Biochemist: A tryptophan stands out at this site on a RING-type domain-containing protein from Caenorhabditis tropicalis, with both chains of an antibody Fv gathered around it.

The target sequence is: MSSRDARSSTRRLNALRAQLEEAKMIEEEVMRENRALKDEMVRTAAELERINKKKEALLECPVCMRSFNGADQVPILLKCSHTVCGSCMVELVHMAWTKLEQKTDQVDINCPSCRCKNSNLPHPLNPWLLRKNKDVLEFFRATQ

The starting Fv is: VH: QVQLQESGAELVRPGASVKLSCKASGYISTNDWMNWVKQRPGQGLEWIGNIDLYYGKTNYNQKFKDKATLTVDKSSNTAYIQLSSPTSEDSAVYYCTRQYDGLEYWGQGTTLTVSA VL: DIQLTQSPALMSASPGEKVTMTCSASSSVYDIYWYQQKPRSSPKPWIYLTSELASGVPARFSGSGSGTSYSLTISSMEAEDAATYYCQQLTQYPLTFGGGTKLELK

This is the structural model for those sequences.
């Protein structure tokens, strides 16, 4: 084997090693980018799920899980800004009234979503006298 | 479908107590309220009071507190208004109204005429 | 007590005209309810909760307002719209009605 042939073979081997190192570096970068994209996909999927559950909570009573409407499921706005349907408000007030040692004309209830106290509700409750969540009603009008 | 059925027209002498009725179709629940509304000939609407059909608790317009007595017979789903010592000022159409399923229903009205 | 003042007490409109009537409350209310009454008939629920049309009410009707100032609007008058319209508040006892607006066909 001539010395010229040995030098040519050495240059070829070094070129192949350089190409292999470049390919390894590219592979590592692609693997990092792929992991970053997978992580972003997981975060995006989790955020979409959170948004969808928030949307569903705005459209349904948190007590009975039925959709709000302008009738028996009228969205009642509590002082804590949570919303409960009229039918469930009547039931919550009645249940609180049955637990009183001395029956009075007014009761307190806790918000079923946050436990904030809602005081001095009349028993029996007429839900038509309570404040309505107009944003929920307007949303239903817009989607009909 | 008739949701509220009121009693028929009444002609009474001054001072003769009168009792008008309003029968609700369907069941009574703990959120059912019957309201009574007065309308004199050619005049507007006045709220007399209401009664809870299940518990019998009443709320009165102070103007009518000494004139009207509201009662309910839960077994027949019937609300009543009794007018004491009627005068010509009590001659009117009397409506019952009820919220059911979140909707509001009005009876056909009962005409009361108090003769001279 | 919450007094409701309706204006005008009497108005006329030709077919196709826009009609607006008002209901003014002596103190703030949550919502106003509207009723249509024709002669020899009971009042009919017309608009719930300020702006929610009752079943069967034509889309030419609308309601709006907040606080102490509310209105009912007919975008284009029709002959069958001639009636007396009452507003009502359900915010506090005693429940109260406005004095009515009589709408006549010109």
């Amino acid at each position: 084997m001539s010395s010229r042939d040995a030098r040519s073979s050495t240059r070829r081997l070094n070129a192949l090693r350089a190409q292999l190192e470049e390919a390894k570096m590219i592979e590592e970068e692609v693997m990092r980018e792929n992991r970053a994209l997978k992580d972003e996909m997981v975060r995006t999927a989790a955020e979409l799920e959170r948004i969808n559950k928030k949307k569903e909570a705005l459209l349904e009573c948190p007590v009975c899980m039925r959709s709000f409407n302008g009738a028996d499921q009228v969205p009642i706005l509590l002082k804590c800004s949570h919303t409960v349907c009229g039918s469930c408000m009547v039931e919550l007030v009645h249940m609180a009234w049955t637990k009183l040692e001395q029956k009075t004309d007014q009761v307190d209830i806790n918000c079923p979503s946050c436990r904030c106290k809602n005081s001095n509700l009349p028993h029996p409750l007429n839900p038509w006298l309570l404040r309505k969540n107009k944003d929920v009603l307007e949303f239903f009008r817009a989607t009909q | 479908q008739v949701q509220l059925q009121e009693s028929g027209a009444e002609l009474v002498r001054p001072g003769a107590s009168v009792k008008l009725s309003c029968k609700a179709s369907g069941y009574i629940s703990t959120n059912d309220w019957m309201n009574w509304v007065k309308q004199r000939p050619g005049q507007g609407l006045e709220w007399i009071g209401n009664i809870d059909l299940y518990y019998g608790k009443t709320n009165y317009n102070q103007k009518f507190k000494d004139k009207a007595t509201l009662t309910v017979d839960k077994s027949s789903n019937t609300a009543y208004i009794q007018l004491s010592s009627p005068t010509s000022e009590d001659s009117a159409v009397y409506y019952c109204t009820r919220q059911y399923d979140g909707l509001e229903y009005w009876g056909q009205g009962t005409t009361l005429t108090v003769s001279a | 007590d919450i007094q409701l003042t309706q204006s005008p007490a009497l108005m006329s409109a030709s077919p196709g005209e826009k009609v607006t009537m008002t209901c003014s409350a002596s103190s703030s209310v949550y919502d106003i309810y509207w009723y249509q009454q024709k002669p020899r008939s009971s009042p009919k629920p017309w608009i719930y909760l300020t702006s929610e049309l009752a079943s069967g009410v034509p889309a030419r009707f609308s309601g709006s307002g907040s606080g102490t100032s509310y209105s009912l609007t007919i975008s284009s008058m029709e002959a069958e719209d001639a009636a007396t319209y009452y507003c009502q508040q359900l915010t506090q006892y005693p429940l109260t009605f406005g004095g009515g607006t009589k709408l006549e066909l010109k």

Structural biologist: That is Trp128. Binder residues carry HC or LC for heavy or light chain, unprefixed residues are the target's, and numbering is sequential along each chain. Every structure here is modeled, and every verdict on binding is a prediction, not a measurement.

Biochemist: Call the best design so far the parent. Does LC Tyr93Phe give the target a stronger partner?

Structural biologist: No, a far weaker one is predicted. The tyrosine rests against Leu129, whereas phenylalanine finds no lasting contact and the Fv docks differently. Only a hydroxyl is removed, so that group may help set the orientation.

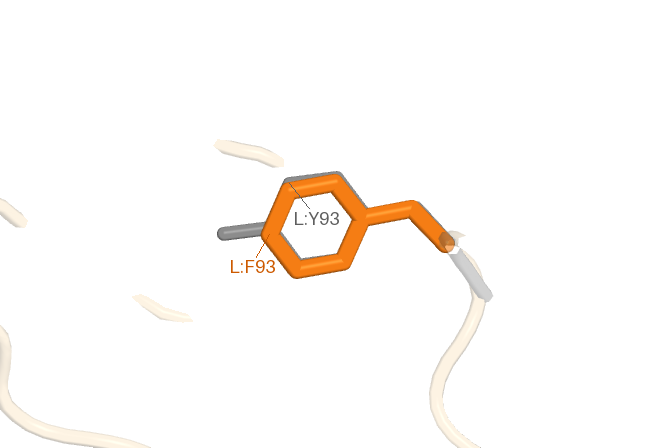
LC Tyr93Phe, with the old binder overlaid on the new pose, shows the old side chain gray and the new orange, while target residues, elsewhere blue, are too distant to draw. Each close-up shows one of several predicted models, with close polar atoms joined by dashes; some don't hold up in repeat predictions, and the text doesn't count them.

Biochemist: Would LC Tyr93Trp help or hurt?

Structural biologist: Hurt badly, in the prediction. The Leu129 contact gives way to an Fv that cannot be placed reliably. Perhaps the larger ring doesn't fit.

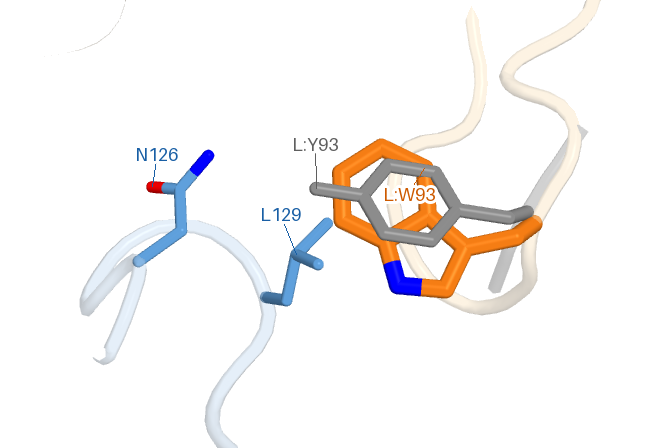
LC Tyr93Trp is overlaid on the parent's pose beside Asn126 and Leu129.

Biochemist: I can only afford substitutions that improve binding. Does LC Asp31Trp qualify?

Structural biologist: It doesn't; predicted binding drops sharply. The aspartate forms a salt bridge with Lys134, and with tryptophan no dependable pose emerges. A bulky, neutral ring presumably suits this basic patch poorly.

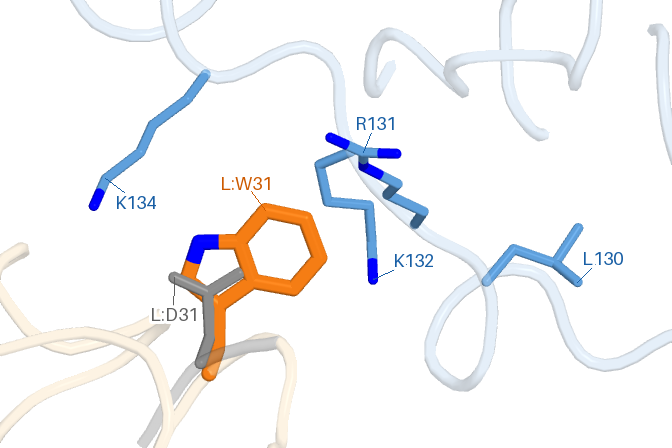
LC Asp31Trp appears with Leu130, Arg131, Lys132 and Lys134.

Biochemist: Does HC Asp52Asn make a stronger partner?

Structural biologist: Yes, a stronger one as modeled, and it becomes the parent. Either side chain lies against Pro124, but HC Trp33 now reaches Leu125 and LC Leu95 meets Leu129. A neutral amide is probably easier to bury beside proline than a charge.

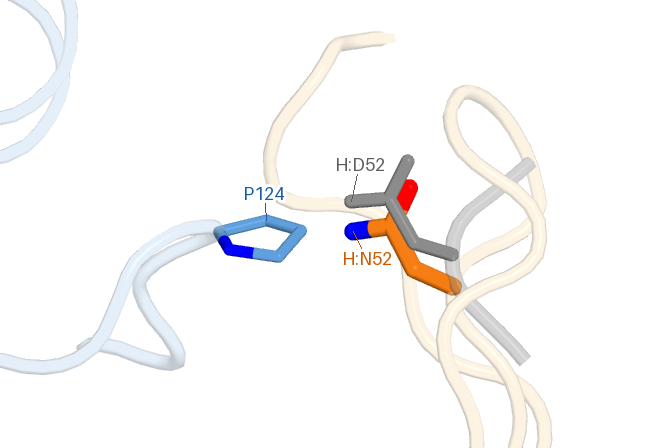
HC Asp52Asn is shown beside Pro124.

Biochemist: Would HC Gln99Asp help or hurt the interaction?

Structural biologist: It is predicted to hurt greatly. Glutamine leans on Trp128, while the aspartate design has no trustworthy pose. A short, charged side chain is likely a poor neighbor for that ring.

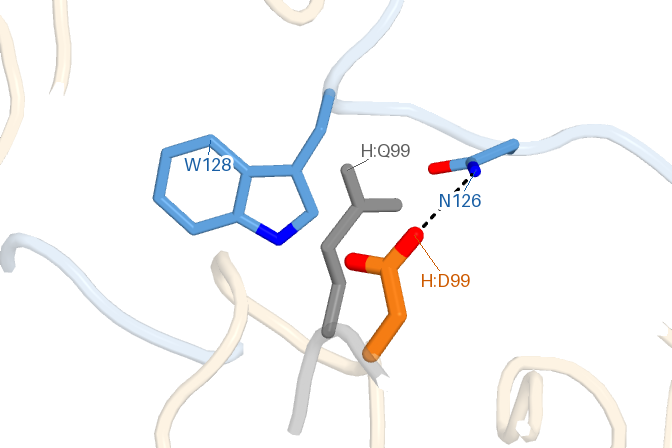
HC Gln99Asp appears with Asn126 and Trp128.

Biochemist: Does HC Asn31Glu qualify for my budget?

Structural biologist: It doesn't; computed binding falls steeply. Asparagine touches Val90 and Pro127, whereas glutamate meets Ala71 in a different docking arrangement. That nonpolar pair may not tolerate a charge.

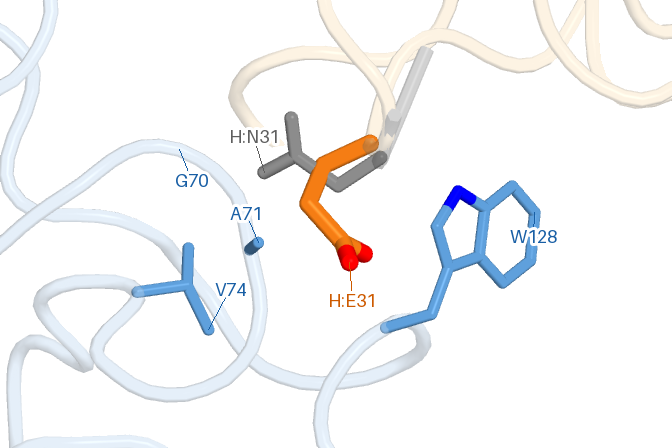
HC Asn31Glu, with the old binder overlaid on the new pose, appears with Gly70, Ala71, Val74 and Trp128.

Biochemist: Is the HC Asp101Ser design a stronger partner than the parent?

Structural biologist: No, a weaker one by prediction. Serine removes a negative charge near Asp72 and touches Trp128. However, HC Trp33 loses its packing and hydrogen bond with Leu125, and LC Tyr33 leaves Trp128. Those losses seem to outweigh any relief from repulsion.

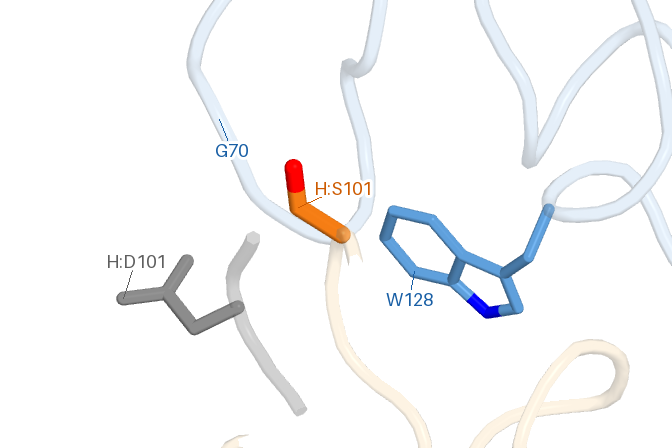
HC Asp101Ser, with the old binder overlaid on the new pose, appears with Gly70 and Trp128.

Biochemist: Would LC Leu95Gly help or hurt?

Structural biologist: Neither, really, in the model, so the parent stays. Glycine gives up Leu129, and HC Trp33 stops packing against Leu125. New contacts may compensate: HC Tyr55 hydrogen-bonds to His123, HC Leu103 meets Ala71, and HC Glu104 meets Trp128.

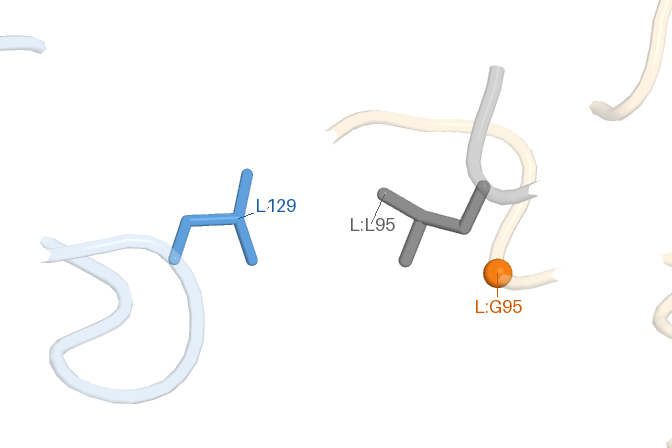
LC Leu95Gly is shown beside Leu129.

Biochemist: Does HC Asn52Gly + HC Gly102Tyr qualify as an improvement?

Structural biologist: It doesn't; expected binding plunges, and no reliable pose remains. In the parent, the asparagine sits against Pro124 and the glycine grazes Gly70, Ala71 and Trp128. Lost packing or new crowding could be responsible, but the two substitutions can't be separated.

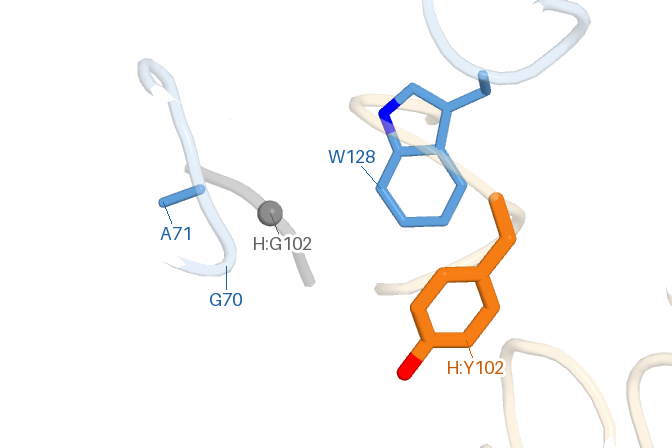
HC Gly102Tyr is overlaid on the parent's pose near Gly70, Ala71 and Trp128.

Biochemist: Does LC Asp31Gln give the target a stronger partner?

Structural biologist: No, a weaker one is expected. The Lys134 salt bridge disappears, glutamine merely brushes Leu130 and Lys132, and HC Trp33 loses its Leu125 packing. With two neutral replacements faring poorly, the negative charge appears to matter.

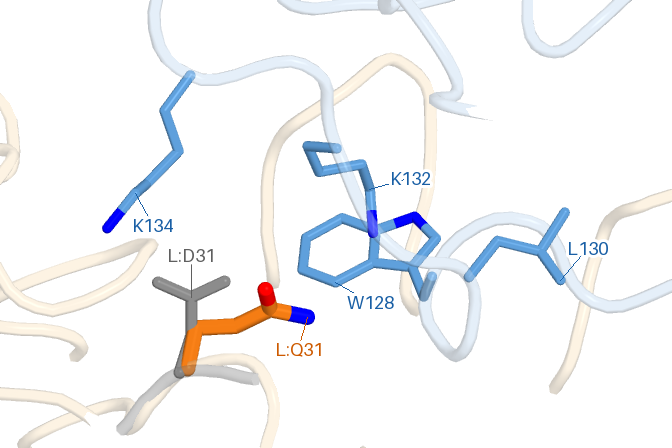
LC Asp31Gln appears with Trp128, Leu130, Lys132 and Lys134.

Biochemist: Would HC Tyr55Ser help or hurt?

Structural biologist: Hurt severely, as computed. Tyrosine hydrogen-bonds to His94 and lies against His123 and Pro124. Serine hardly reaches Pro124, the Fv shifts, and HC Trp33 no longer rests on Leu125. Serine keeps a hydroxyl but apparently lacks the ring's reach and surface.

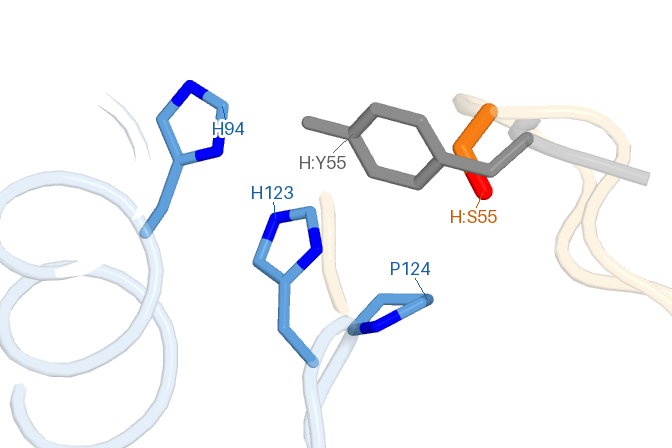
HC Tyr55Ser appears with His94, His123 and Pro124.

Biochemist: Does HC Thr30Arg earn a place in my budget?

Structural biologist: It does; predicted binding goes up, making this the parent. Threonine only skims Val90 and Pro124. Arginine forms a salt bridge with Glu91 and both touches and hydrogen-bonds to His94, so its length plausibly delivers a complementary charge to that helix. Elsewhere, the Leu125 packing goes, as does the close approach of like charges between HC Asp101 and Asp72.

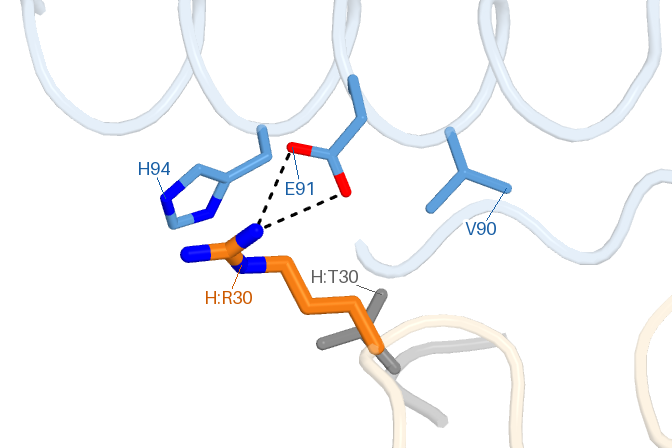
HC Thr30Arg appears with Val90, Glu91 and His94.

Biochemist: Does HC Gln99Ile + LC Glu52Tyr make a stronger partner?

Structural biologist: No, an equivalent one by prediction, so neither is kept. Isoleucine retains the Trp128 contact. Tyrosine trades the Arg141 salt bridge for a hydrogen bond to the Leu137 backbone and packing against Leu137, Phe140 and Arg141. LC Leu49 gains Gly70, Trp128 and Leu137, but HC Asp101 releases Asp72 and LC Tyr33 releases Trp128. The exchanges may simply cancel.

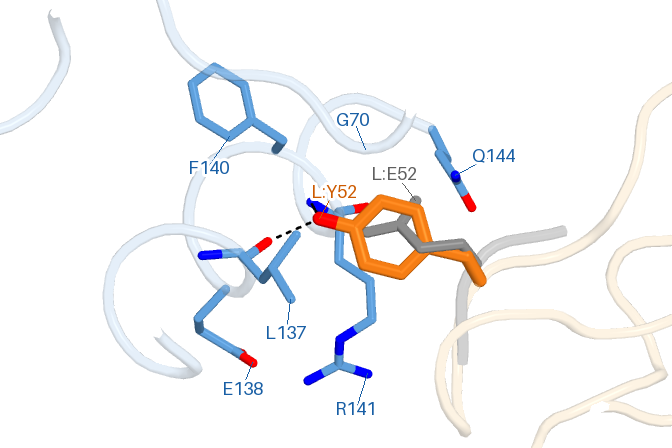
LC Glu52Tyr appears with nearby residues including Leu137, Phe140 and Arg141.

Biochemist: Would HC Tyr100Lys + LC Leu90Phe help or hurt?

Structural biologist: Help, in the model, and both pass into the parent. The tyrosine scarcely touches Trp128, and lysine has no consistent contact. Phenylalanine keeps leucine's hold on Trp128 and adds Leu129. HC Gln99 also gains a hydrogen bond to Asn126, LC Asp31 a salt bridge with Lys132, and LC Leu49 contact with Gly70, while HC Asp101 packs less against Asp72. Fuller hydrophobic coverage is a plausible reason, though neither substitution can be credited alone.

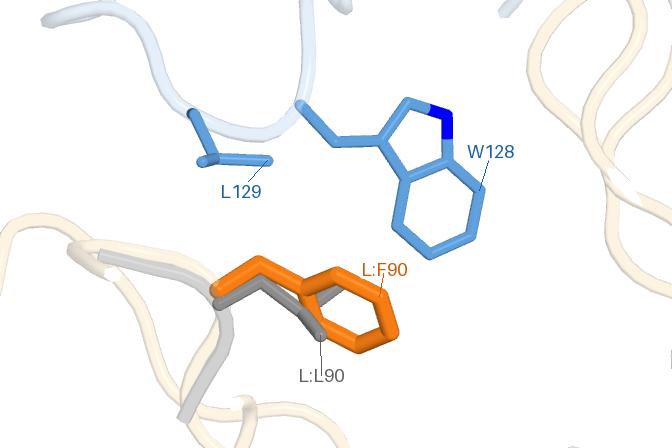
LC Leu90Phe is shown beside Trp128 and Leu129.

Biochemist: Does HC Asp101Asn qualify?

Structural biologist: It doesn't; modeled binding is flat, and the parent stands. The backbone-to-backbone hydrogen bond with Asp72 survives and asparagine adds packing there, while HC Tyr55 loses its hydrogen bond to His123. Charge at this position seems to matter little.

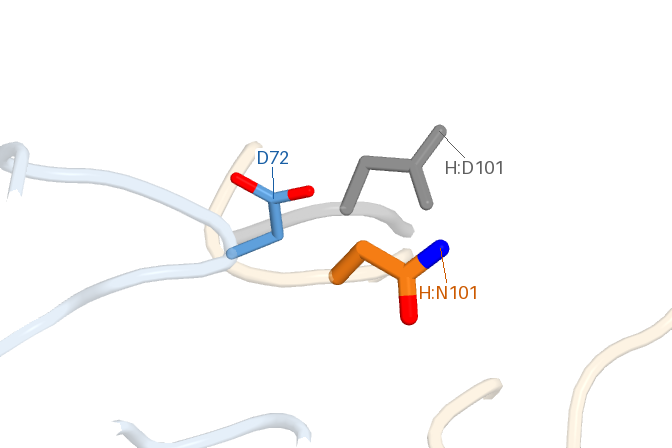
HC Asp101Asn is shown beside Asp72.

Biochemist: Does HC Arg30Gln + HC Asn31Met give a stronger partner?

Structural biologist: No, a weaker one is predicted. Glutamine surrenders Glu91 and His94 and just grazes Val90. Methionine keeps Val90 and Pro127 and adds Asp72, Gly86 and Ser87. LC Tyr93 gains a hydrogen bond to Asn126, but HC Tyr55 leaves His123 and HC Asp101 loses its backbone bond to Asp72. The extra packing apparently cannot replace the lost polar interactions.

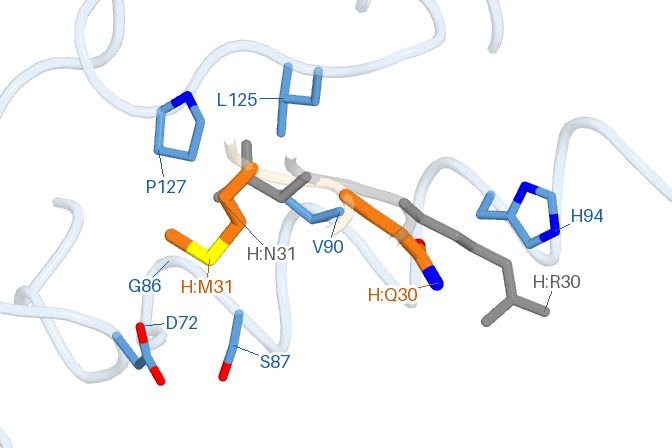
HC Arg30Gln + HC Asn31Met appears with residues including Asp72, Ser87, Val90, His94 and Pro127.

Biochemist: Which design comes out best overall?

Structural biologist: The one carrying HC Thr30Arg + HC Asp52Asn + HC Tyr100Lys + LC Leu90Phe. It is predicted to bind far better than the start, with a confidently modeled interface.

Its sequence is: VH: QVQLQESGAELVRPGASVKLSCKASGYISRNDWMNWVKQRPGQGLEWIGNINLYYGKTNYNQKFKDKATLTVDKSSNTAYIQLSSPTSEDSAVYYCTRQKDGLEYWGQGTTLTVSA VL: DIQLTQSPALMSASPGEKVTMTCSASSSVYDIYWYQQKPRSSPKPWIYLTSELASGVPARFSGSGSGTSYSLTISSMEAEDAATYYCQQFTQYPLTFGGGTKLELK

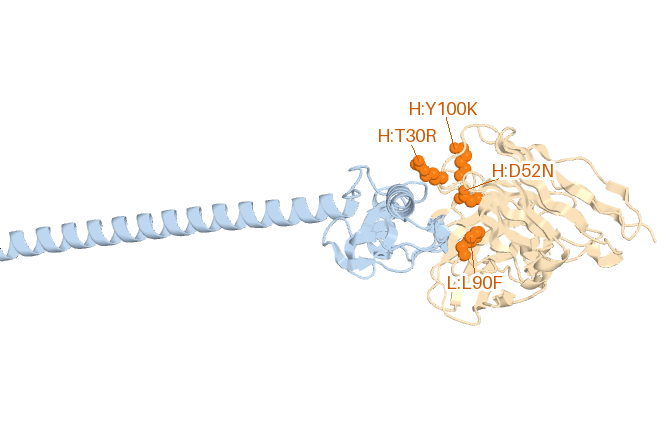
The whole final complex shows the target pale blue and the binder pale orange, with side chains that differ from the start as orange spheres.

Biochemist: So what does this target want from a binder?

Structural biologist: The predictions favor aromatic and neutral side chains around the stretch from His123 to Leu129. HC Trp33, HC Asn52 and HC Tyr55 cover Pro124; HC Gln99, LC Tyr33 and LC Phe90 surround Trp128; and LC Tyr93 meets Leu129. On the flanks they favor complementary charges: a long, basic HC Arg30 for Glu91, and an acidic LC Asp31 for Lys132 and Lys134.

They disfavor acids at HC positions 31, 52 and 99, shrinking HC Tyr55 or HC Asp101 to serine, neutralizing LC Asp31, and replacing LC Tyr93 even with phenylalanine or tryptophan. Designs that give up a salt bridge while adding packing bring no predicted gain.